Nanobody edits against a bacterial cupin protein

The target is a bacterial cupin type-2 domain-containing protein: MSVLDLSKTPVHLGLGATVLPQPPHDGSMEWYQRYGAAHADDGAEGRLVAVHSFDADWATWEVHPNGEELVYIISGKMTLIQDIDGEHREVQMAAGEAAINPRGVWHTAKVVEPVTALFITAGEGTRNEVR

The starting nanobody, numbered sequentially along its chain, is: QLQLQESGPGLVKPSETLSLTCTVSGGSISSSGYAWGWIRQPPGKGLEWIGHIYNLEYANYNPSLENRVTISVDTSKNQFSLKLSSVTAADTAVYYCARSQVQGAFGFANLIDYRGQGTLVTVSS

Co-folded model of the target and the binder:
Amino acid sequence: MSVLDLSKTPVHLGLGATVLPQPPHDGSMEWYQRYGAAHADDGAEGRLVAVHSFDADWATWEVHPNGEELVYIISGKMTLIQDIDGEHREVQMAAGEAAINPRGVWHTAKVVEPVTALFITAGEGTRNEVR
Amino acid sequence: QLQLQESGPGLVKPSETLSLTCTVSGGSISSSGYAWGWIRQPPGKGLEWIGHIYNLEYANYNPSLENRVTISVDTSKNQFSLKLSSVTAADTAVYYCARSQVQGAFGFANLIDYRGQGTLVTVSS
């Protein structure tokens, strides 16, 4: 058993209360296709745990139609923007704070200080659109 | 503010190797979660993705170019580079260096958030 760097090696939380390290994230769309195929039997109950760092406003909106997402700020500051019924709700977040992206809610982020965040996401059916 | 600046020869002879460098300022190429890469625009045509290196480790290349392209990094100079071998006139283009970041839980490094101003490389005898 080895210590995991979640910024490089995402983890899948699967049926049967499993915790499954994934292959290192390689930055490709194909990685997610392989991840989804490998865990298809977990359906909407499977969750992906990942840590990402970013210092620029997100270029895309993201939505998780089949589950919710927990976003936890490890360091930095950002404004999470949720599109709720055509209105943008802005949530200021700093280290130690968390927010929930509800099922089907498009969200994006503006960066105030470089961010490192933990994401726990029910990712089945996730889509992205350019802002 | 992050800035990317292309440098290298503007003229390359057929069959030789095109070599460009991108210098990054206002940020570190060693930061986790970023891809550093190259796109190009041949005259009168759309943008073509060449490839990138993700997390300084994982190279992903356009399949049409993969046998001729190498992207590498020099962290001590905060630079990354492009080498495209065996060039022909079809490789004449404006070349841009670019950064992409993974955004959100299911993001991938295919959308550019910063781009250089571009440099014209002409392949000619």
């Amino acid at each position: 058993m080895s210590v995991l760097d979640l910024s490089k090696t995402p983890v899948h939380l699967g049926l049967g209360a499993t915790v499954l390290p994934q292959p290192p994230h390689d930055g490709s769309m194909e990685w997610y296709q392989r991840y989804g195929a490998a865990h298809a039997d977990d359906g909407a109950e499977g969750r992906l745990v990942a840590v990402h760092s970013f210092d620029a406003d997100w270029a895309t909106w993201e939505v998780h139609p089949n589950g919710e997402e927990l976003v936890y700020i490890i360091s930095g500051k950002m404004t999470l923007i949720q599109d709720i019924d055509g209105e943008h709700r802005e949530v200021q977040m700093a280290a130690g704070e968390a927010a929930i992206n509800p099922r089907g809610v498009w969200h994006t982020a503006k960066v105030v200080e470089p961010v490192t965040a933990l994401f726990i996401t029910a990712g089945e059916g996730t889509r992205n659109e350019v802002r | 503010q992050l800035q990317l600046q292309e440098s290298g020869p503007g003229l390359v002879k057929p069959s030789e190797t095109l070599s460009l460098t991108c210098t990054v300022s206002g940020g570190s190429i060693s930061s986790s979660g970023y891809a550093w890469g190259w796109i190009r625009q041949p005259p009168g045509k759309g943008l073509e993705w060449i490839g990138h290196i993700y997390n300084l480790e994982y190279a992903n290349y356009n399949p049409s170019l993969e046998n001729r392209v190498t992207i590498s990094v020099d962290t001590s100079k905060n630079q990354f580079s492009l080498k495209l071998s065996s060039v022909t006139a079809a490789d004449t283009a404006v070349y841009y260096c670019a950064r992409s970041q993974v955004q959100g839980a299911f993001g991938f490094a295919n959308l550019i958030d910063y781009r250089g101003q571009g440099t014209l490389v002409t392949v000619s005898s």

All structures and binding outcomes here are computed, and none has been tested by experiment.

The first variant combines p.His52Tyr and p.Tyr54His in the binder's CDR2, and should bind less avidly than the starting design. Originally, binder Tyr54 rests against target His25, Asp26 and Gly27, while binder His52 grazes Gly27. The variant has no reliably modeled position on the target, so neither edit can be singled out.

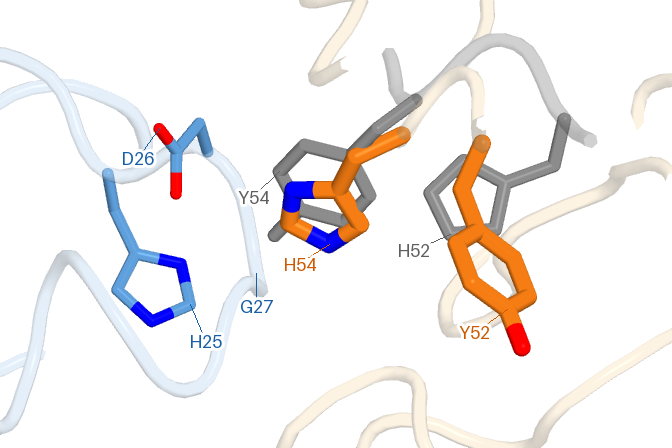
The p.His52Tyr and p.Tyr54His edits, with old side chains in gray, new ones in orange, and target His25, Asp26 and Gly27 in blue. These views use one predicted model apiece and draw its polar contacts as dashes; the text follows the consensus of the predictions, so the two can differ.

With p.Ala109Pro in CDR3, the binder's predicted hold tightens. Ala109 makes a backbone-to-backbone hydrogen bond with target Gly27. Proline gives that up and lays its ring against target Gly27, Ser28 and Met29, while binder His52 picks up a bond to the Gly27 backbone. The added packing, and perhaps a stiffer loop, may outweigh some packing lost elsewhere in CDR3. This becomes the running best.

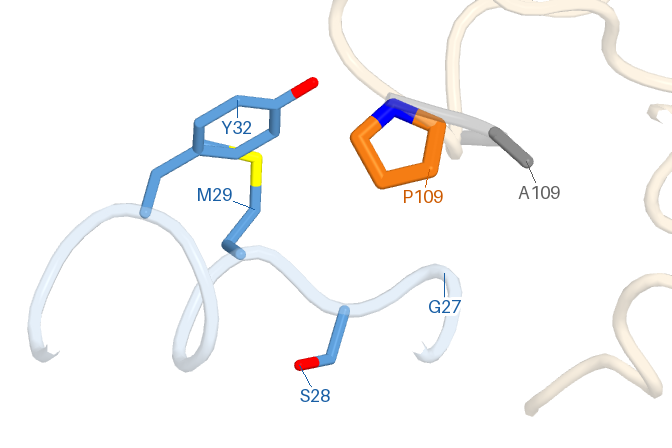
The p.Ala109Pro edit with target Gly27, Ser28, Met29 and Tyr32.

Once p.Ser32Leu is made in CDR1, binding is expected to stay about level with the running best. The serine has no steady target contact, and leucine only brushes target Lys8, probably burying too little surface to matter. Serine stays.

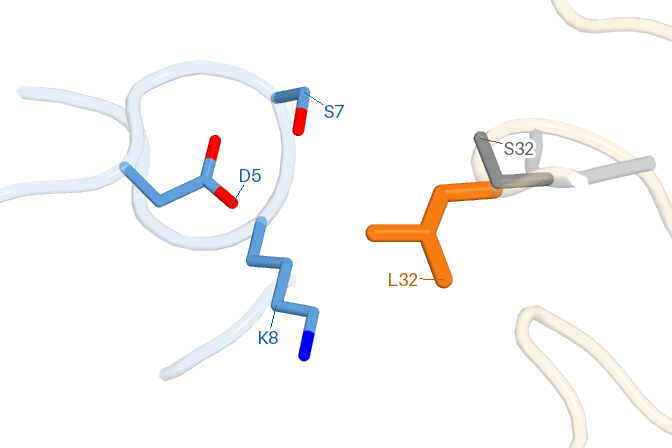
The p.Ser32Leu edit with target Asp5, Ser7 and Lys8.

When p.Ser31Gly, p.Ser32Leu and p.Tyr58Phe are introduced, the predicted complex is about as tight as before. Binder position 31 still has no lasting contact, and Leu32 only skims target Ser7, Lys8 and Ser53. In CDR2, Phe58 lies against target Asp26 as tyrosine does. Extra packing on target Asp55, Ala56 and Ala59 brings no clear benefit, and the edits are dropped.

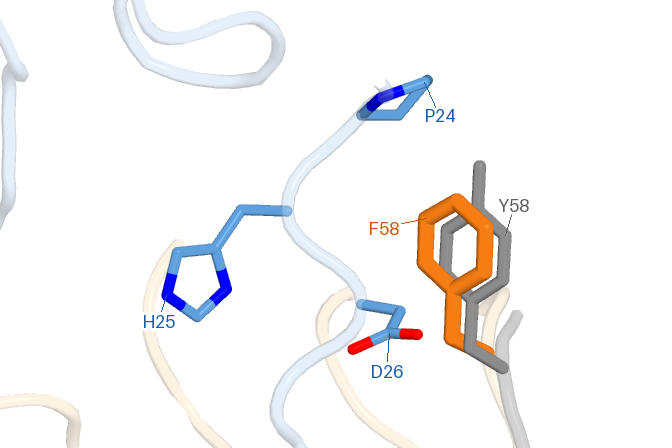
The p.Tyr58Phe edit with target Pro24, His25 and Asp26.

The p.Tyr58Arg mutant should bind less avidly than the running best. Arginine keeps the packing on target Asp26 and reaches Pro24, but forms no salt bridge with that aspartate. Elsewhere, binder Glu57 pairs with target Lys8, while binder Val102 leaves target His52. The contacts do not clearly explain the decline, though a flat ring may suit this loop better than a flexible, charged chain.

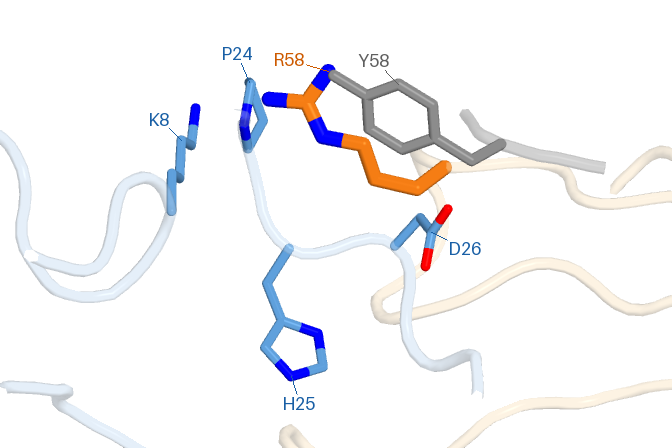
The p.Tyr58Arg edit with target Lys8, Pro24, His25 and Asp26.

With p.Tyr58Phe alone, the predicted hold is essentially unchanged. Either ring sits against target Asp26, suggesting that the tyrosine hydroxyl adds little. The running best keeps Tyr58.

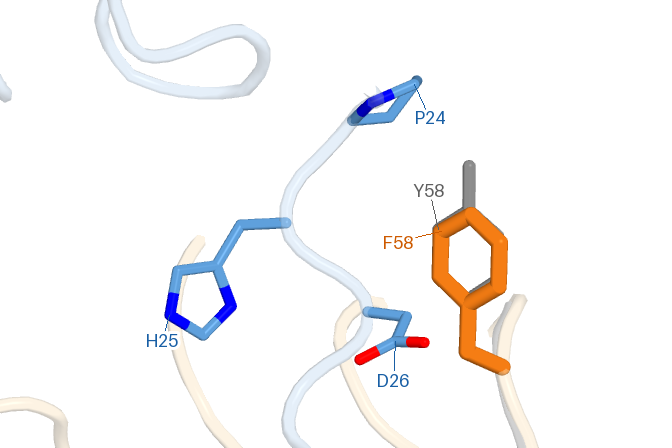
Target Pro24, His25 and Asp26 around the p.Tyr58Phe edit.

Once p.Ser31Gly, p.Tyr58Phe and p.Pro109Ala are combined, binding is expected to stay roughly level. Gly31 makes no steady contact, and Phe58 covers target Pro24 and Asp26. Ala109 trades proline's packing for its former backbone bond to target Gly27, and binder Ala105 gains contacts with target Glu62 and Phe119. Proline's advantage may therefore depend on the surrounding sequence. Pro109 stays.

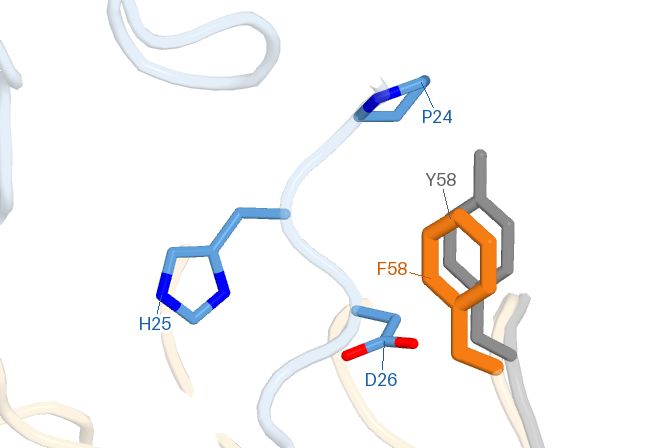
A close-up of p.Tyr58Phe with target Pro24, His25 and Asp26.

When p.Tyr54Leu, p.Val102Ile and p.Phe108Tyr are introduced, the predicted complex is weaker. Leu54 meets target His25 and Asp26 but lacks the tyrosine's contact with Gly27. Ile102 stays on target His52 and adds His25, while the ring at 108 moves from target Met29 to Asn128. Any of these shifts could be responsible.

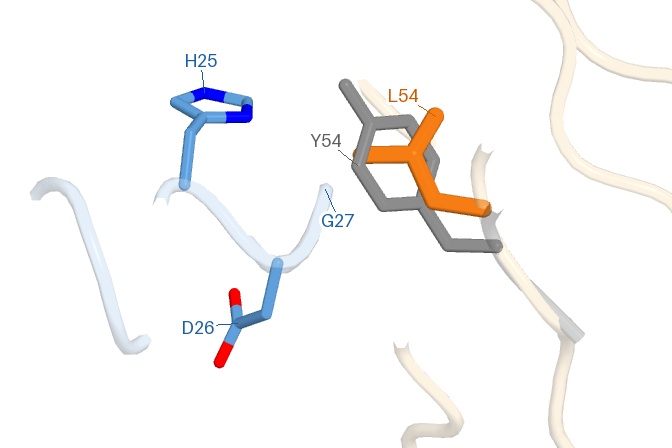
The p.Tyr54Leu edit with target His25, Asp26 and Gly27.

The mutant carrying p.Tyr54His and p.Gly107Phe should bind far less avidly than the running best. Beforehand, binder Tyr54 covers target Asp26 and Gly27, and the Gly107 backbone hydrogen-bonds to target Tyr32. A bulky ring could obstruct that close approach, but the variant cannot be placed with confidence, and the histidine may also contribute.

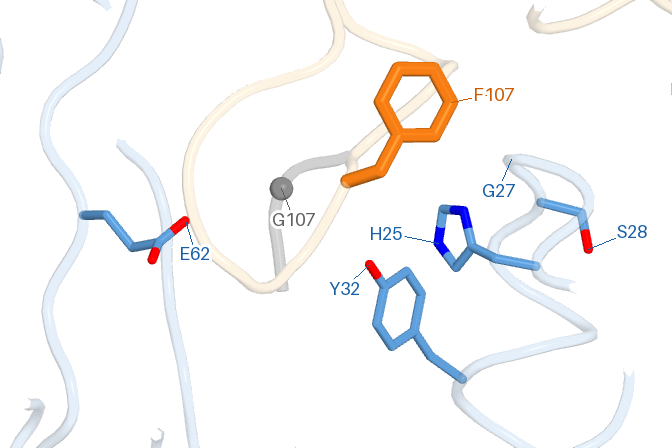
The p.Gly107Phe edit with target His25, Gly27, Ser28, Tyr32 and Glu62.

With p.Gly104Leu, p.Phe106Leu and p.Gly107Lys, the predicted hold loosens. Binder Phe106 nestles among target Tyr32, Tyr35, Leu48, Thr121, Gly123 and Thr126, whereas leucine keeps only Tyr32. Leu104 replaces a backbone bond to target His52 with packing, and Lys107 exchanges the bond to target Tyr32 for glancing contacts. An underfilled pocket is a plausible cause, as is the loss of the glycines.

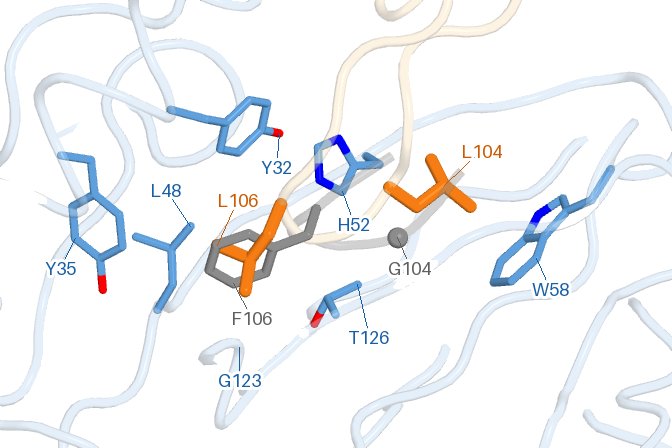
The p.Phe106Leu and p.Gly104Leu edits with target residues including Tyr32, Tyr35, Leu48 and His52.

Once p.His52Leu, p.Tyr54Thr and p.Leu111His are combined, binding is expected to fall sharply. Leucine's side chain cannot reproduce binder His52's hydrogen bond to target Gly27, and threonine offers target Asp26 and Gly27 less surface than tyrosine. Histidine also adds polarity where Leu111 meets target Thr60. With no dependable model of the complex, these explanations remain guesses.

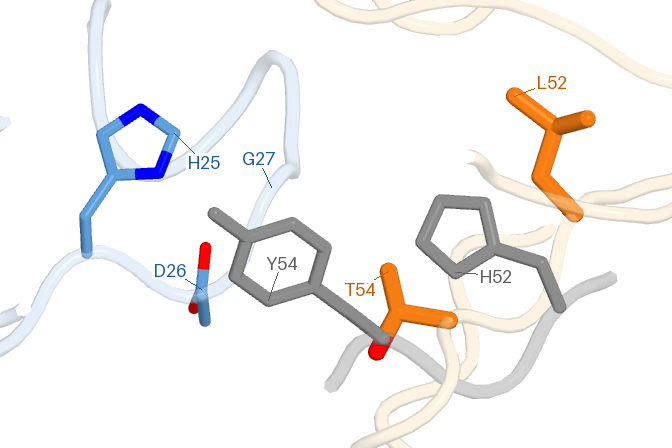
The p.Tyr54Thr and p.His52Leu edits with target His25, Asp26 and Gly27.

When p.Gln103Asn, p.Ala105Leu and p.Phe106Asn are introduced, the predicted complex is weaker. Gln103 lies against target Trp58 and hydrogen-bonds to Ala59 and Thr60, but the shorter asparagine holds none of them. Polar Asn106 only grazes the target. Leu105 loses alanine's backbone bond to target Tyr32 and takes over part of the phenylalanine's pocket, at target Tyr32, Leu48, Thr121 and Gly123, apparently without making up the losses.

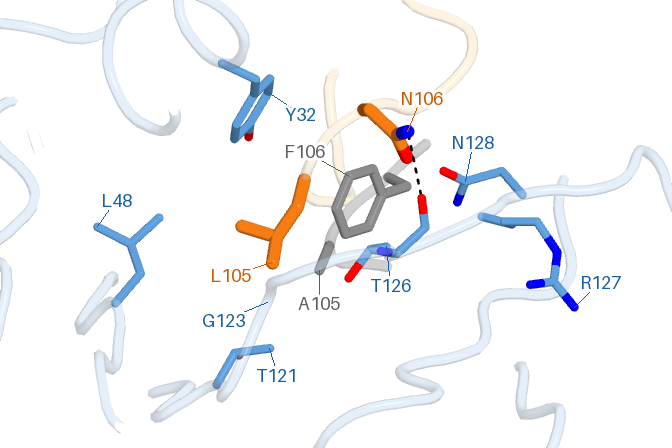
The p.Phe106Asn and p.Ala105Leu edits with target Tyr32, Leu48, Thr121 and Thr126, with the old binder laid onto the new pose.

The mutant carrying p.Tyr58Phe and p.Phe108Tyr should bind about as well as the running best. Phe58 stays on target Asp26, and Tyr108 keeps target Met29 while adding Asn128. Both positions remain aromatic, and the hydroxyls seem to matter little. The running best is unchanged.

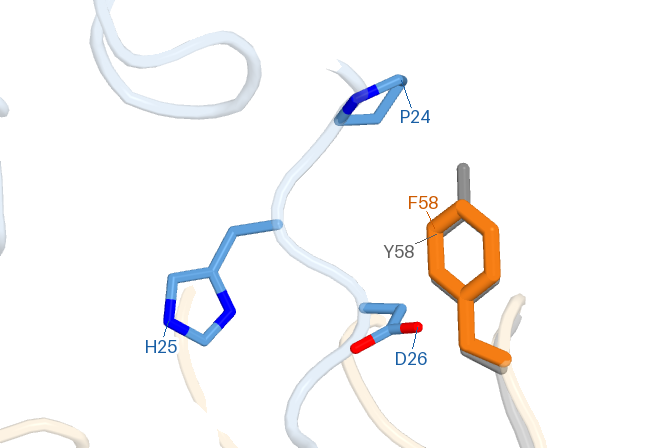
The p.Tyr58Phe edit beside target Pro24, His25 and Asp26.

With p.Tyr58Phe, p.Phe108Tyr and p.Asp113Gly, the predicted hold tightens. Phe58 lies against target Pro24 and Asp26, and Tyr108 against target Met29. Only p.Asp113Gly separates this variant from the previous one, which points to it as the deciding edit in this combination. Yet Asp113 merely brushes target Ala56, and glycine has no steady contact, so the effect looks indirect. Removing a negative charge may ease repulsion from target Asp55 and Asp57, or glycine may let CDR3 resettle. Binder Ala105 gains contacts with target Glu62 and Phe119, while binder Leu111 leaves target Thr60. All three edits are carried forward.

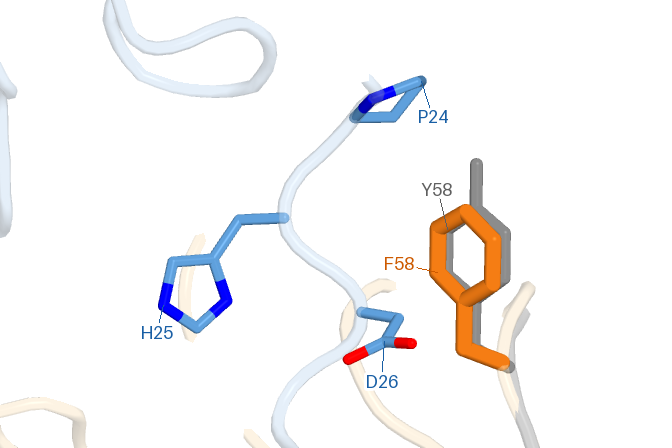
Target Pro24, His25 and Asp26 with the p.Tyr58Phe edit.

Once p.Phe58Gln is made, binding is expected to decrease greatly. Glutamine still touches target Asp26 but loses Pro24, whose ring is a natural partner for an aromatic side chain. That contact alone hardly explains so large a drop. Together with the arginine result, however, it suggests that binder position 58 needs an aromatic ring.

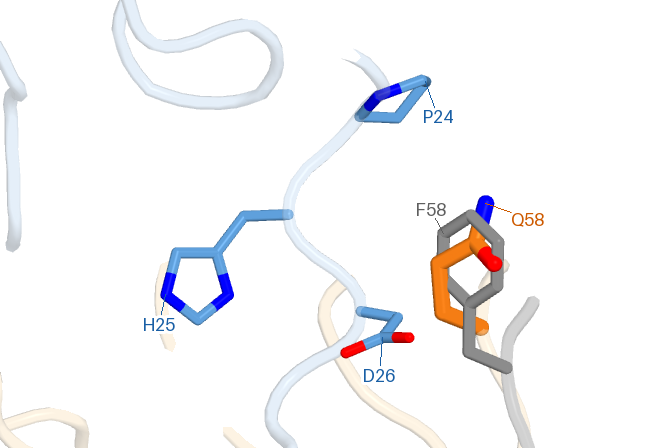
The p.Phe58Gln edit with target Pro24, His25 and Asp26.

When p.Tyr54Asn, p.Phe58Arg and p.Phe106Tyr are introduced, the predicted complex is far weaker. The CDR2 edits remove the rings covering target Pro24 through Gly27, and Tyr106 adds a hydroxyl that the pocket around target Tyr35 and Leu48 may not accommodate. No trustworthy arrangement emerges, so the cost of that hydroxyl is unknown.

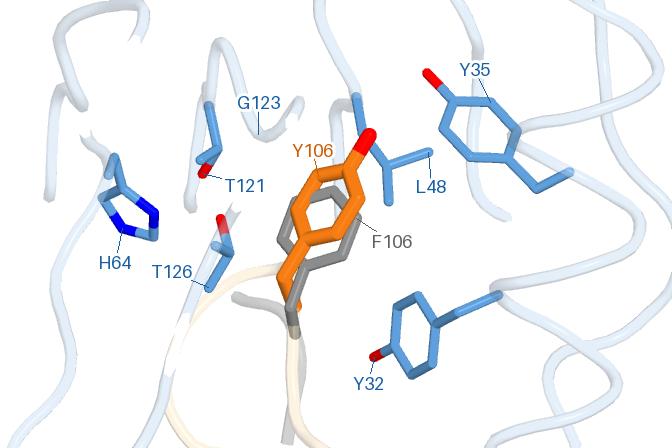
The p.Phe106Tyr edit with target residues including Tyr32, Tyr35, Leu48 and His64.

The mutant carrying p.Gly33Val, p.Gln101Lys and p.Phe106Ala should bind far less avidly than the running best. Valine adds bulk where Gly33 skims target Ser53. Lysine replaces a glutamine that leans on target Phe54 and bonds to the backbone of Asp55 and Ala56. Alanine removes the pocket-filling ring at 106. Each could hurt, but the variant's placement is too uncertain to tell which does.

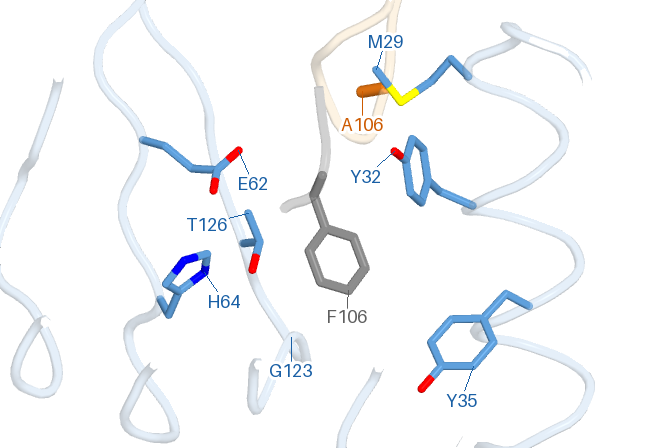
The p.Phe106Ala edit with target Tyr32, Tyr35, Glu62 and Thr126, with the variant laid onto the earlier design's pose.

With p.Ser100Gly and p.Gly107Ala, the predicted hold tightens. Position 100 has no steady target contact before or after, and Ala107 preserves the backbone bond to target Tyr32. Binder Gln101 loses its packing on target Ala56 but gains a hydrogen bond to Asp55, and binder Gln103 gains bonds to the backbone of target Ala56 and Asp57. More freedom at 100 and less at 107 may seat the loop better, though their effects cannot be separated. Both edits are kept.

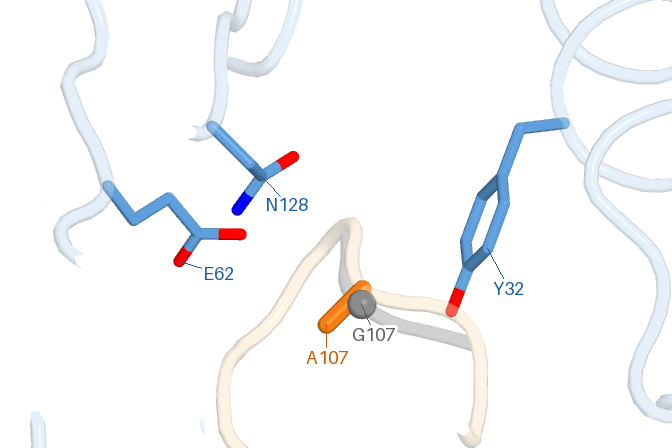
The p.Gly107Ala edit with target Tyr32, Glu62 and Asn128.

This variant is the overall best, carrying p.Tyr58Phe, p.Ser100Gly, p.Gly107Ala, p.Phe108Tyr, p.Ala109Pro and p.Asp113Gly. It is predicted to bind far better than the start, with moderate confidence in its modeled interface.

Its sequence is: QLQLQESGPGLVKPSETLSLTCTVSGGSISSSGYAWGWIRQPPGKGLEWIGHIYNLEFANYNPSLENRVTISVDTSKNQFSLKLSSVTAADTAVYYCARGQVQGAFAYPNLIGYRGQGTLVTVSS

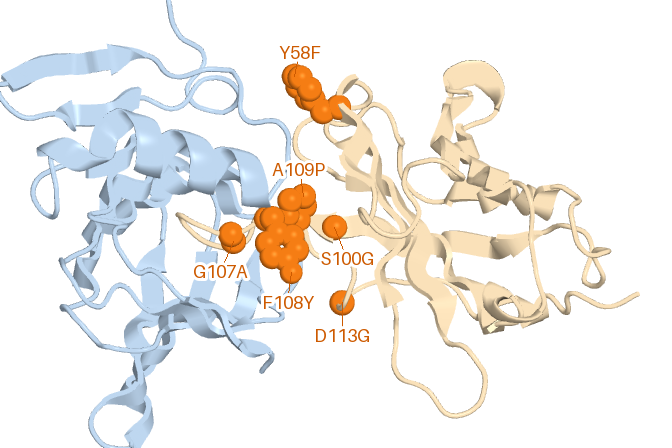
The whole final complex, with the target pale blue, the binder pale orange and side chains that differ from the start as orange spheres.

The predictions favor a binder whose CDR3 places Phe106 in the pocket formed by target Tyr32, Tyr35, Leu48, Thr121, Gly123 and Thr126. Small residues flank it at 105 and 107, with their backbones bonding to target Glu62 and Tyr32. Along target Asp55 through Ala59, the favored partners are polar: binder Tyr34, Gln101 and Gln103 supply hydrogen bonds, and Arg99 forms a salt bridge with target Asp55.

Against the target's Pro24 to Gly27 loop, the predictions favor phenylalanine or tyrosine at binder position 58, alongside Tyr54 and the hydrogen-bonding His52 and Asn60. Residues that may shape CDR3 also appear helpful: Gly113, Gly100 paired with Ala107 and, less consistently, Pro109.

The clearest thing to avoid is a flexible polar or charged side chain at 58. Replacing Tyr54 or Phe106, or putting a large residue at 107, also accompanies weaker predicted binding each time, although those edits are only seen in combination with others.